User: How can a small helical binder cover a site where hydrophobic side chains lie among charged groups and exposed backbone? The target is a baseplate assembly protein from Pseudomonadota, possibly a single domain of it.

Target: MYHALSAAADVMDASATSPAPGQVLVTVQSRTGDGTAPQALLDEVATILTNDDVRPLTDSVTVQSAKIVPYAIRGRVYTYAGTDSAVVMREALRSLQAYLDEAHRLGRDVPESAIKAKLFADGVQRVELESPAADIRISRTQAAYCTAIDIVHAGIDE

Starting binder: MEEEEEEEEIEEEVNKMIRKAIKAANKKAKKTKDKKKAKKALIKAIIPPVIRFAEMRREFWRRRRR

Structure prediction before any mutation:
């Protein structure tokens, strides 16, 4: 009981897949850390799925943690003359972080174009994204997790 | 072959149900002070769509055998 109360025990997302006939695989994403579900949470989910109020299934049910796909964001932002570059950059990074929080879900791809779009705050002239170099493709058993953001103000341009 | 597409549609439908159930359970949990009870209820909300998934998969395979 006590171990189930930790902040790491909260469920952010879950999915069901079938790796083989007669098998159901339940994947759990924790609300804490990079989304990896601790064993205590997995055990609790498995206990509830196999004991409490669940009719015997002909399928076997297995519970696992989300597989975390880490990525880093690196790039450059150029702002228009006549704008407060610090304000523009702060808003661009805020917008990006909000998106990354929303994208941290099972089965949610992280397209390169979406990252660029979120960096285009009012006052941004150009975005040059170096990393990720391609879309981050995510299956139902995976969740993407951004480990670092290295976005710099590279200059003023028109 | 449409069989792979049907399997993917079943997974997609069930996973929409799971996501909706979690979202509803989280919304209700924000209103309760008993965090242990809210967590258990959230986990239990996953049960109906998992059972439904197993049923839909069994039905899908049964139809293939005709």
């Amino acid at each position: 009981m006590y171990h189930a109360l930790s902040a790491a025990a909260d469920v952010m997302d879950a999915s069901a897949t079938s790796p083989a006939p007669g098998q159901v695989l339940v994947t759990v994403q924790s609300r804490t850390g990079d989304g990896t579900a601790p064993q205590a949470l997995l055990d609790e989910v498995a206990t509830i799925l196999t004991n409490d109020d669940v009719r015997p299934l002909t399928d076997s049910v297995t519970v696992q943690s989300a597989k975390i796909v880490p990525y880093a964001i690196r790039g450059r932002v150029y702002t228009y003359a006549g704008t407060d570059s610090a304000v523009v950059m702060r808003e661009a990074l805020r917008s990006l972080q909000a998106y990354l929080d929303e994208a941290h879900r099972l089965g949610r791809d992280v397209p390169e174009s979406a990252i660029k779009a979120k960096l285009f705050a009012d006052g941004v002239q150009r975005v040059e994204l170096e990393s990720p170099a391609a879309d981050i493709r995510i299956s139902r058993t995976q969740a993407a997790y951004c480990t670092a953001i290295d976005i710099v103000h590279a200059g003023i341009d028109e | 072959m449409e069989e792979e597409e049907e399997e993917e549609e079943i997974e997609e439908e069930v996973n929409k149900m799971i996501r909706k159930a979690i979202k509803a359970a989280n919304k209700k949990a924000k209103k309760t002070k008993d965090k242990k009870k809210a967590k258990k209820a959230l986990i239990k909300a996953i049960i109906p769509p998992v059972i439904r998934f197993a049923e839909m998969r069994r039905e899908f395979w049964r139809r293939r055998r005709r």

Expert: It has to bury the nonpolar surface while leaving polar groups with partners or water. The starting binder lays its first helix along a target strand and its second across strands and helices. All structures and binding effects here are computed, not measured in a laboratory.

User: Does the binder edit K36->R reduce affinity for the target?

Expert: No, predicted affinity stays about the same. Neither lysine nor arginine keeps a steady contact with the target from this spot on the second helix. The starting sequence remains the working design, the base for each variant until one improves on it.

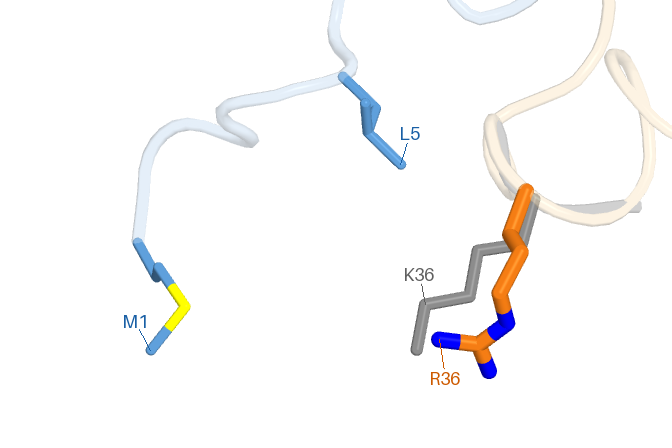
K36->R near target M1 and L5, with the old side chain gray, the new one orange and target residues blue. Dashes in these pictures mark polar contacts in a single prediction; the discussion ignores those that don't recur across predictions.

User: In what direction, if any, would K40->R move binding?

Expert: It is predicted to stay put. This second-helix lysine only grazes target I48, whereas arginine rests against it. The closer contact brings no evident benefit, and K40 stays.

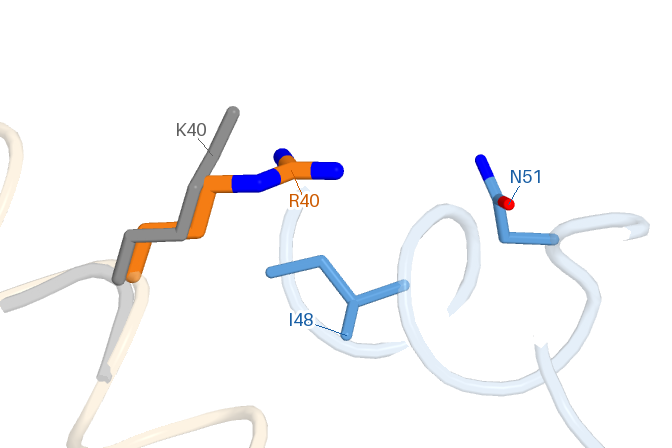
K40->R beside target I48 and N51.

User: Evaluate the effect of K44->R on affinity.

Expert: No discernible effect is predicted. One turn farther along, both side chains merely brush target I48, and the charge is conserved. The edit is not kept.

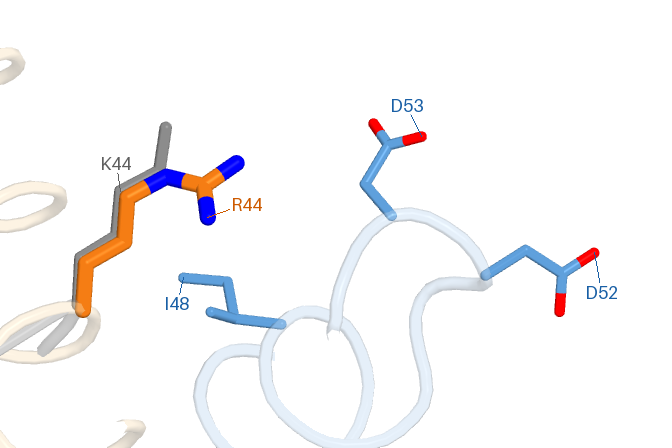
K44->R with target I48, D52 and D53.

User: Assume K39->P + L42->Y is introduced. Is binding predicted to drop?

Expert: Yes, it is predicted to drop sharply. On the second helix, binder K39 forms a salt bridge with target E44, and binder L42 sits against target V11. The variant cannot be placed reliably, so its contacts are unknown. Proline removes the charge and may distort the helix, while tyrosine may be too bulky, but the blame cannot be divided. Both edits are discarded.

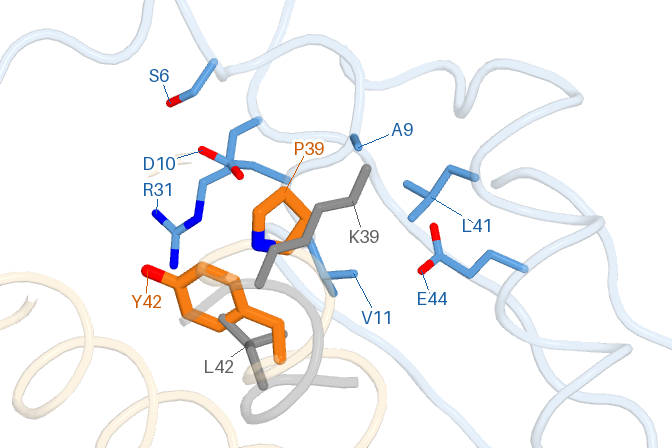
K39->P + L42->Y among target residues including D10, V11 and E44.

User: Is binding worse or better with N15->G?

Expert: Worse, in the prediction. Binder N15, on the first helix, touches target S15 and R140 and hydrogen-bonds to the backbone of target A16. Glycine loses all of this and may also loosen the helix. Binder R19 gains packing against target D13, but binder I18 and A54 lose theirs with target A16 and D59, respectively. N15 stays.

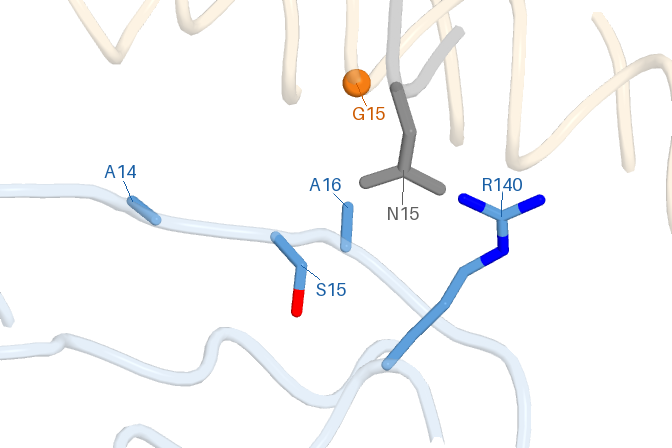
N15->G facing target A14, S15, A16 and R140.

User: Does K44->M reduce affinity?

Expert: No, computed affinity is about level. Methionine settles against target I48, which lysine only skims, while binder L42 loses contact with target V11. With arginine also neutral, this position seems tolerant, and it keeps its lysine.

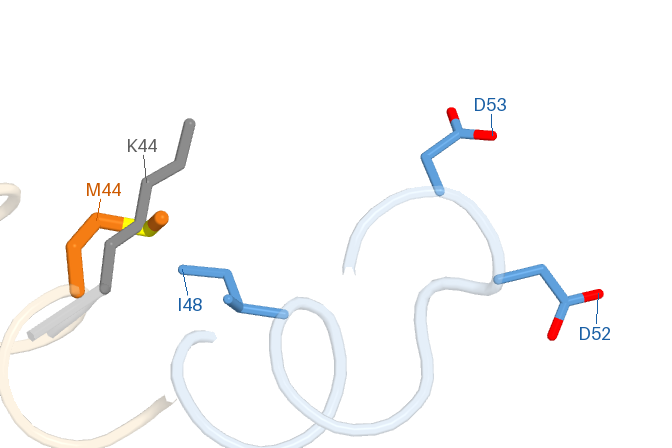
K44->M with target I48, D52 and D53.

User: Which way, if any, would F53->L move binding?

Expert: Neither way appreciably, as modelled. This second-helix phenylalanine covers target A16, T17, S18 and V24. Leucine keeps all but V24, and binder R57 gains a hydrogen bond to the backbone of target S18. The aromatic ring appears dispensable, but without a gain, F53 stays.

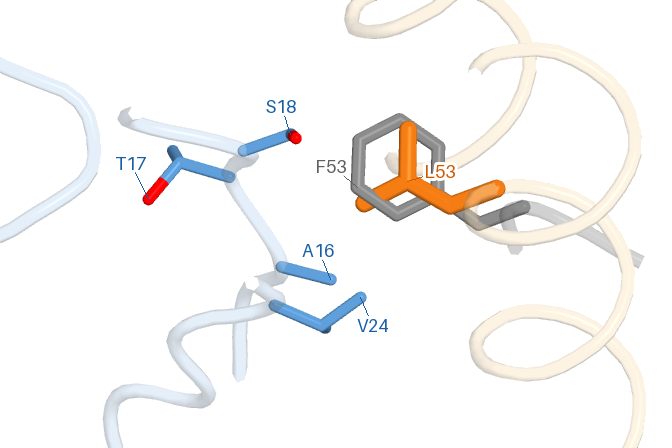
F53->L beside target A16, T17, S18 and V24.

User: Evaluate the effect of R19->K.

Expert: Predicted affinity increases. From the first helix, either residue forms a salt bridge with target D13 and a hydrogen bond to the backbone of target L106. Arginine, however, also lies close to the positive target R108, and lysine does not. Relief of that repulsion probably explains the gain. K19 enters the working design.

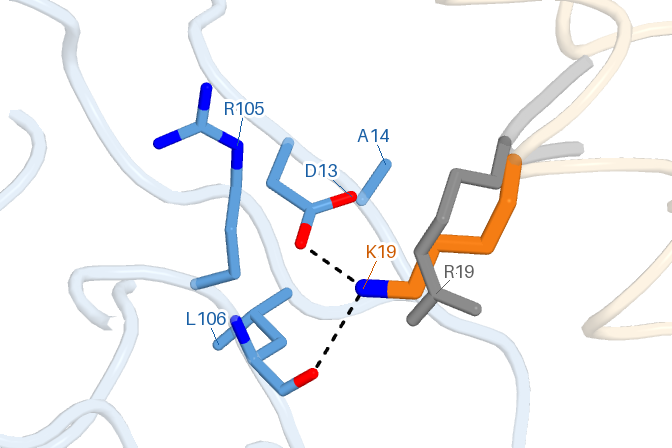
R19->K with target D13, A14, R105 and L106.

User: Suppose I22->F is introduced. Is binding predicted to drop?

Expert: Yes, a drop is predicted. This first-helix isoleucine lies against target D13 and A14. Phenylalanine also reaches target V11 and M12, but binder L42 loses its own contact with V11. The ring may crowd its neighbor, so extra contacts need not mean a better fit. I22 stays.

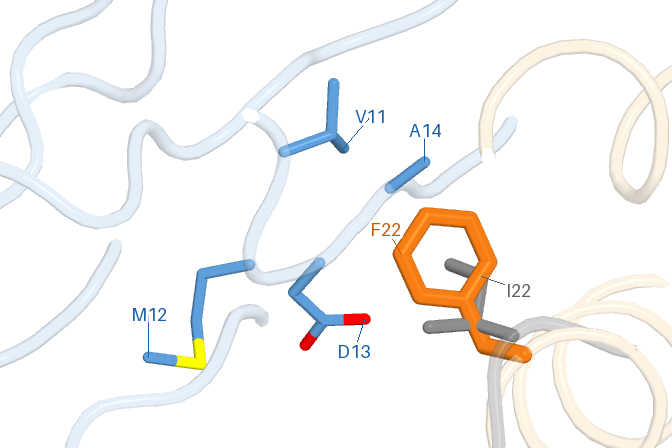
I22->F along target V11, M12, D13 and A14.

User: Is binding worse or better with I43->F?

Expert: Predicted binding is worse. Binder I43, on the second helix, meets E44, V45 and I48 of a target helix. Phenylalanine keeps these and adds target L41, so the contacts alone do not explain the loss. The ring may fit the space awkwardly, and the edit is dropped.

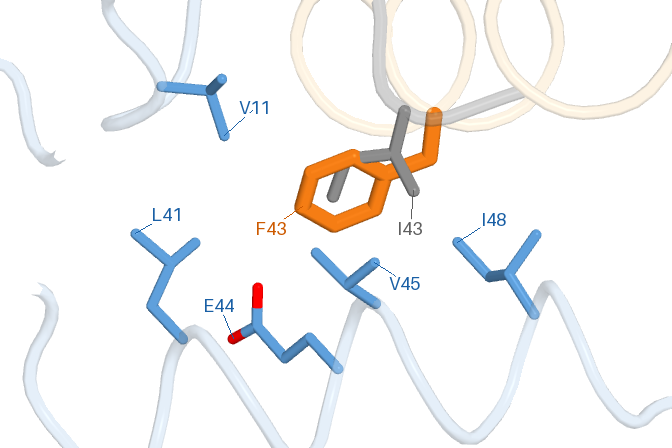
I43->F with target V11, L41, E44, V45 and I48.

User: Does I22->N + A54->H reduce affinity?

Expert: Yes, predicted affinity falls greatly. In the working design, I22 touches target D13 and A14, while A54, on the second helix, touches target D59. No dependable bound arrangement emerges for the variant. Asparagine may sacrifice nonpolar packing and histidine may suit its surroundings poorly, but neither is tested alone. Neither is kept.

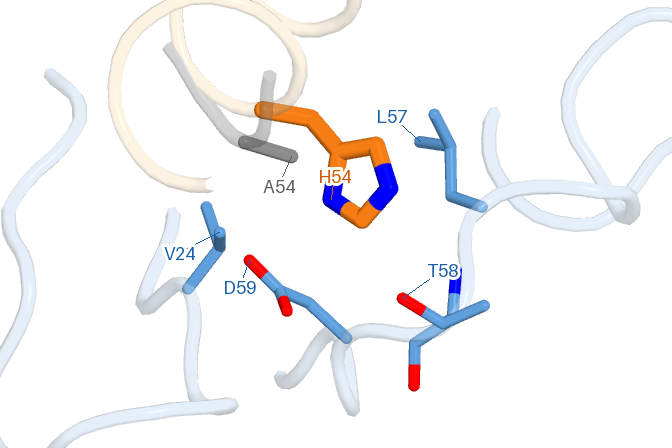
A54->H near target V24, L57, T58 and D59.

User: In what direction, if any, would K23->R + A54->I move binding?

Expert: Upward, according to the prediction. Binder position 23, on the first helix, has no steady target contact either way. At position 54, isoleucine keeps alanine's contact with target D59 and reaches the hydrophobic target V24 and L57. Meanwhile, binder V50 leaves target V26, and binder R58 loses a salt bridge with target D59. Added nonpolar packing is a plausible cause, though no variant isolates it. Both edits join the working design.

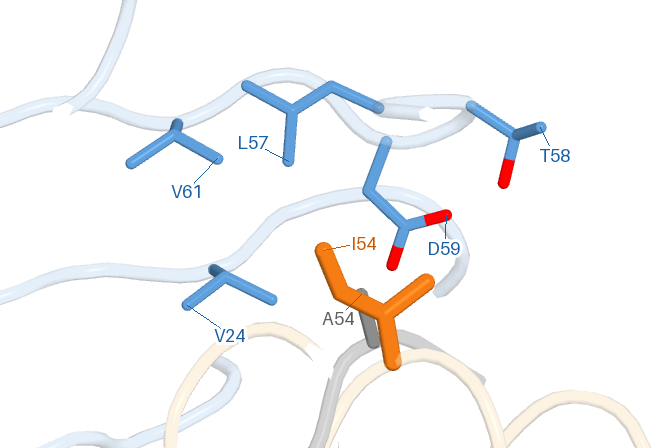
A54->I near target V24, L57, T58, D59 and V61.

User: Evaluate the effect of K19->Y + I43->V.

Expert: Predicted affinity decreases. Tyrosine leans on target R105 but gives up lysine's salt bridge with target D13 and hydrogen bond to target L106. Valine retains isoleucine's partners, target E44, V45 and I48. Packing also shifts elsewhere, with gains at binder I46 and V50 and losses at binder L42 and I54. The lost polar bonds may be responsible, but the edits cannot be separated, and both are dropped.

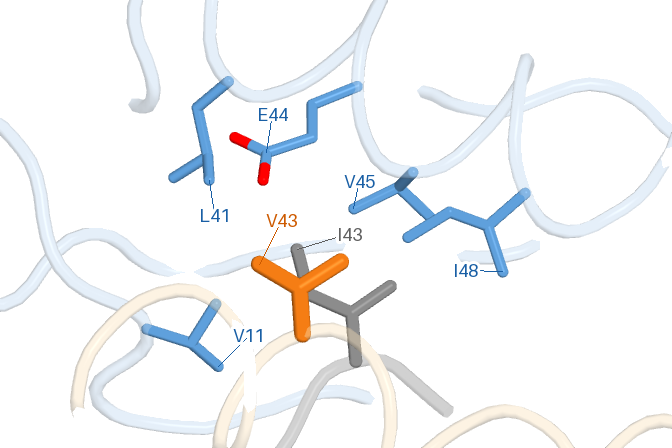
I43->V with target V11, L41, E44, V45 and I48.

User: Assume I47->K is introduced. Is binding predicted to drop?

Expert: No, it is predicted to stay about level. This second-helix isoleucine touches target I48 and V54. Lysine lies along target L49 and V54 and hydrogen-bonds to the backbone of I48, while binder K19 loses its packing against target D13. Lysine's long carbon chain may stand in for isoleucine. I47 stays.

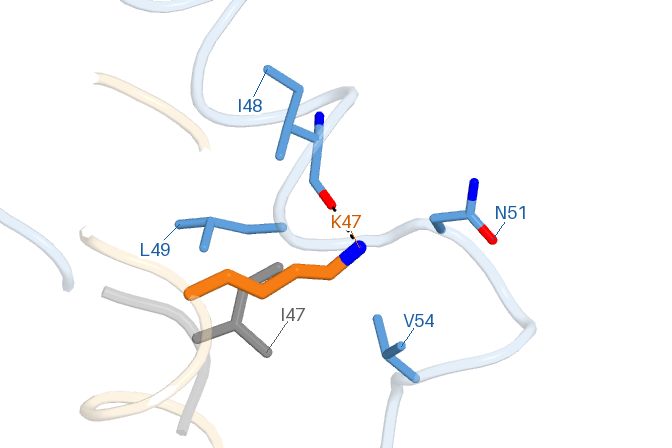
I47->K beside target I48, L49, N51 and V54.

User: Is binding worse or better with I51->L?

Expert: Neither; modelled binding is essentially unchanged. The contact from this second-helix position moves from target V54 to target L57, apparently an even hydrophobic trade. I51 stays.

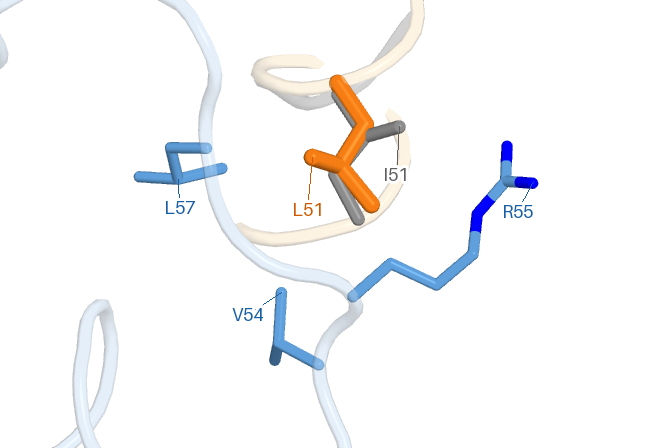
I51->L with target V54, R55 and L57.

User: Does E11->S reduce affinity?

Expert: Yes, it lowers predicted affinity. Binder E11, on the first helix, rests against target T17 and R140 and forms a salt bridge with R140. Serine is short and uncharged and scarcely reaches that arginine, which probably accounts for the loss. E11 stays.

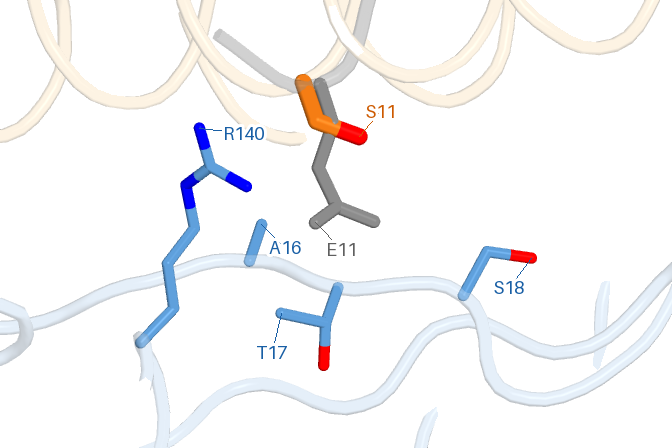
E11->S facing target A16, T17, S18 and R140.

User: In what direction, if any, would R57->L move binding?

Expert: Predicted binding moves upward. This second-helix arginine touches target S18 and hydrogen-bonds to it. Leucine keeps only the packing, and binder I54 loses contact with target V24 and D59, so the contacts do not explain the gain. Leucine may be easier to shield from water than a charged side chain. The edit joins the working design.

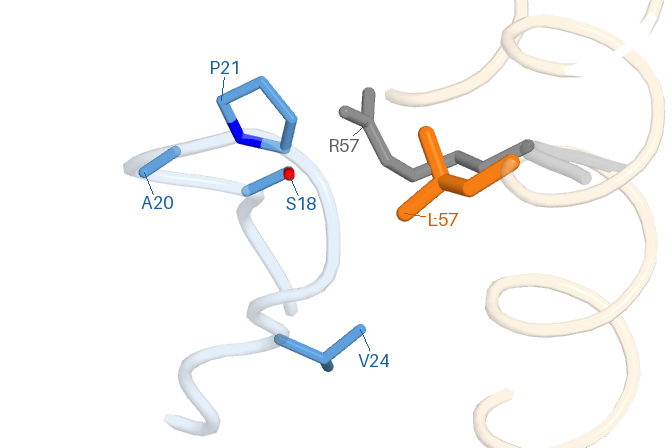
R57->L near target S18, A20, P21 and V24.

User: Evaluate the effect of E7->Q.

Expert: There is no discernible effect on computed affinity. Early in the first helix, glutamate barely reaches target S18, whereas glutamine hydrogen-bonds to its backbone. That bond may simply replace one with water. E7 stays.

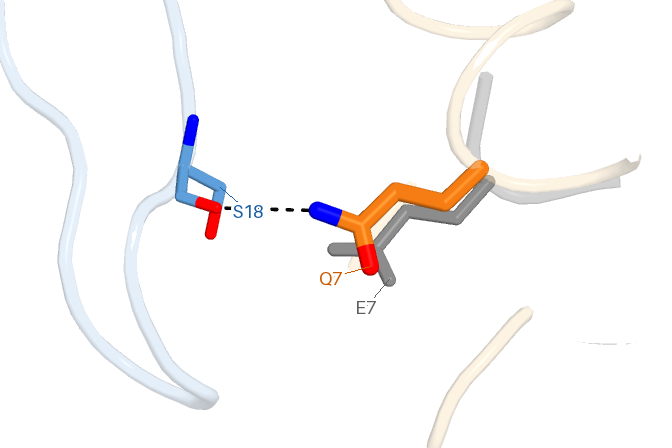
E7->Q beside target S18.

User: Which design comes out best overall?

Expert: The working design carrying R19->K + K23->R + A54->I + R57->L. It is predicted to bind far better than the start, with a confidently modelled interface.

Final binder: MEEEEEEEEIEEEVNKMIKKAIRAANKKAKKTKDKKKAKKALIKAIIPPVIRFIEMLREFWRRRRR

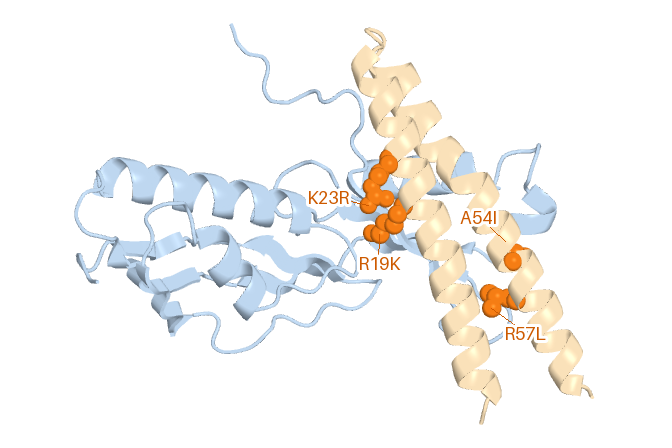
The whole final complex, with the target pale blue, the binder pale orange and side chains that differ from the start as orange spheres.

User: What does this target want from a binder?

Expert: On the binder's first helix, the predictions favor well-matched polar groups: E11 for target R140, N15 for the backbone of target A16, and K19 for target D13 and the backbone of target L106, clear of target R108. Binder I18 and I22 supply nonpolar packing along the strand.

On the second helix, they favor mostly medium-sized aliphatic side chains: binder I43 against target V45 and I48, binder L57 against target S18, and probably binder I54 against target L57. Binder K39 and L42 seem worth preserving, although they are only changed together. Binder positions 51 and 53 accept leucine, and 47 accepts lysine, while the edits at 7, 36, 40 and 44 make little difference.

The predictions argue against phenylalanine at binder position 22 or 43 and against trimming the polar side chains at 11 or 15. Less certainly, because the evidence comes from paired edits, they also disfavor tyrosine at 19 or 42, asparagine at 22, proline at 39 and histidine at 54.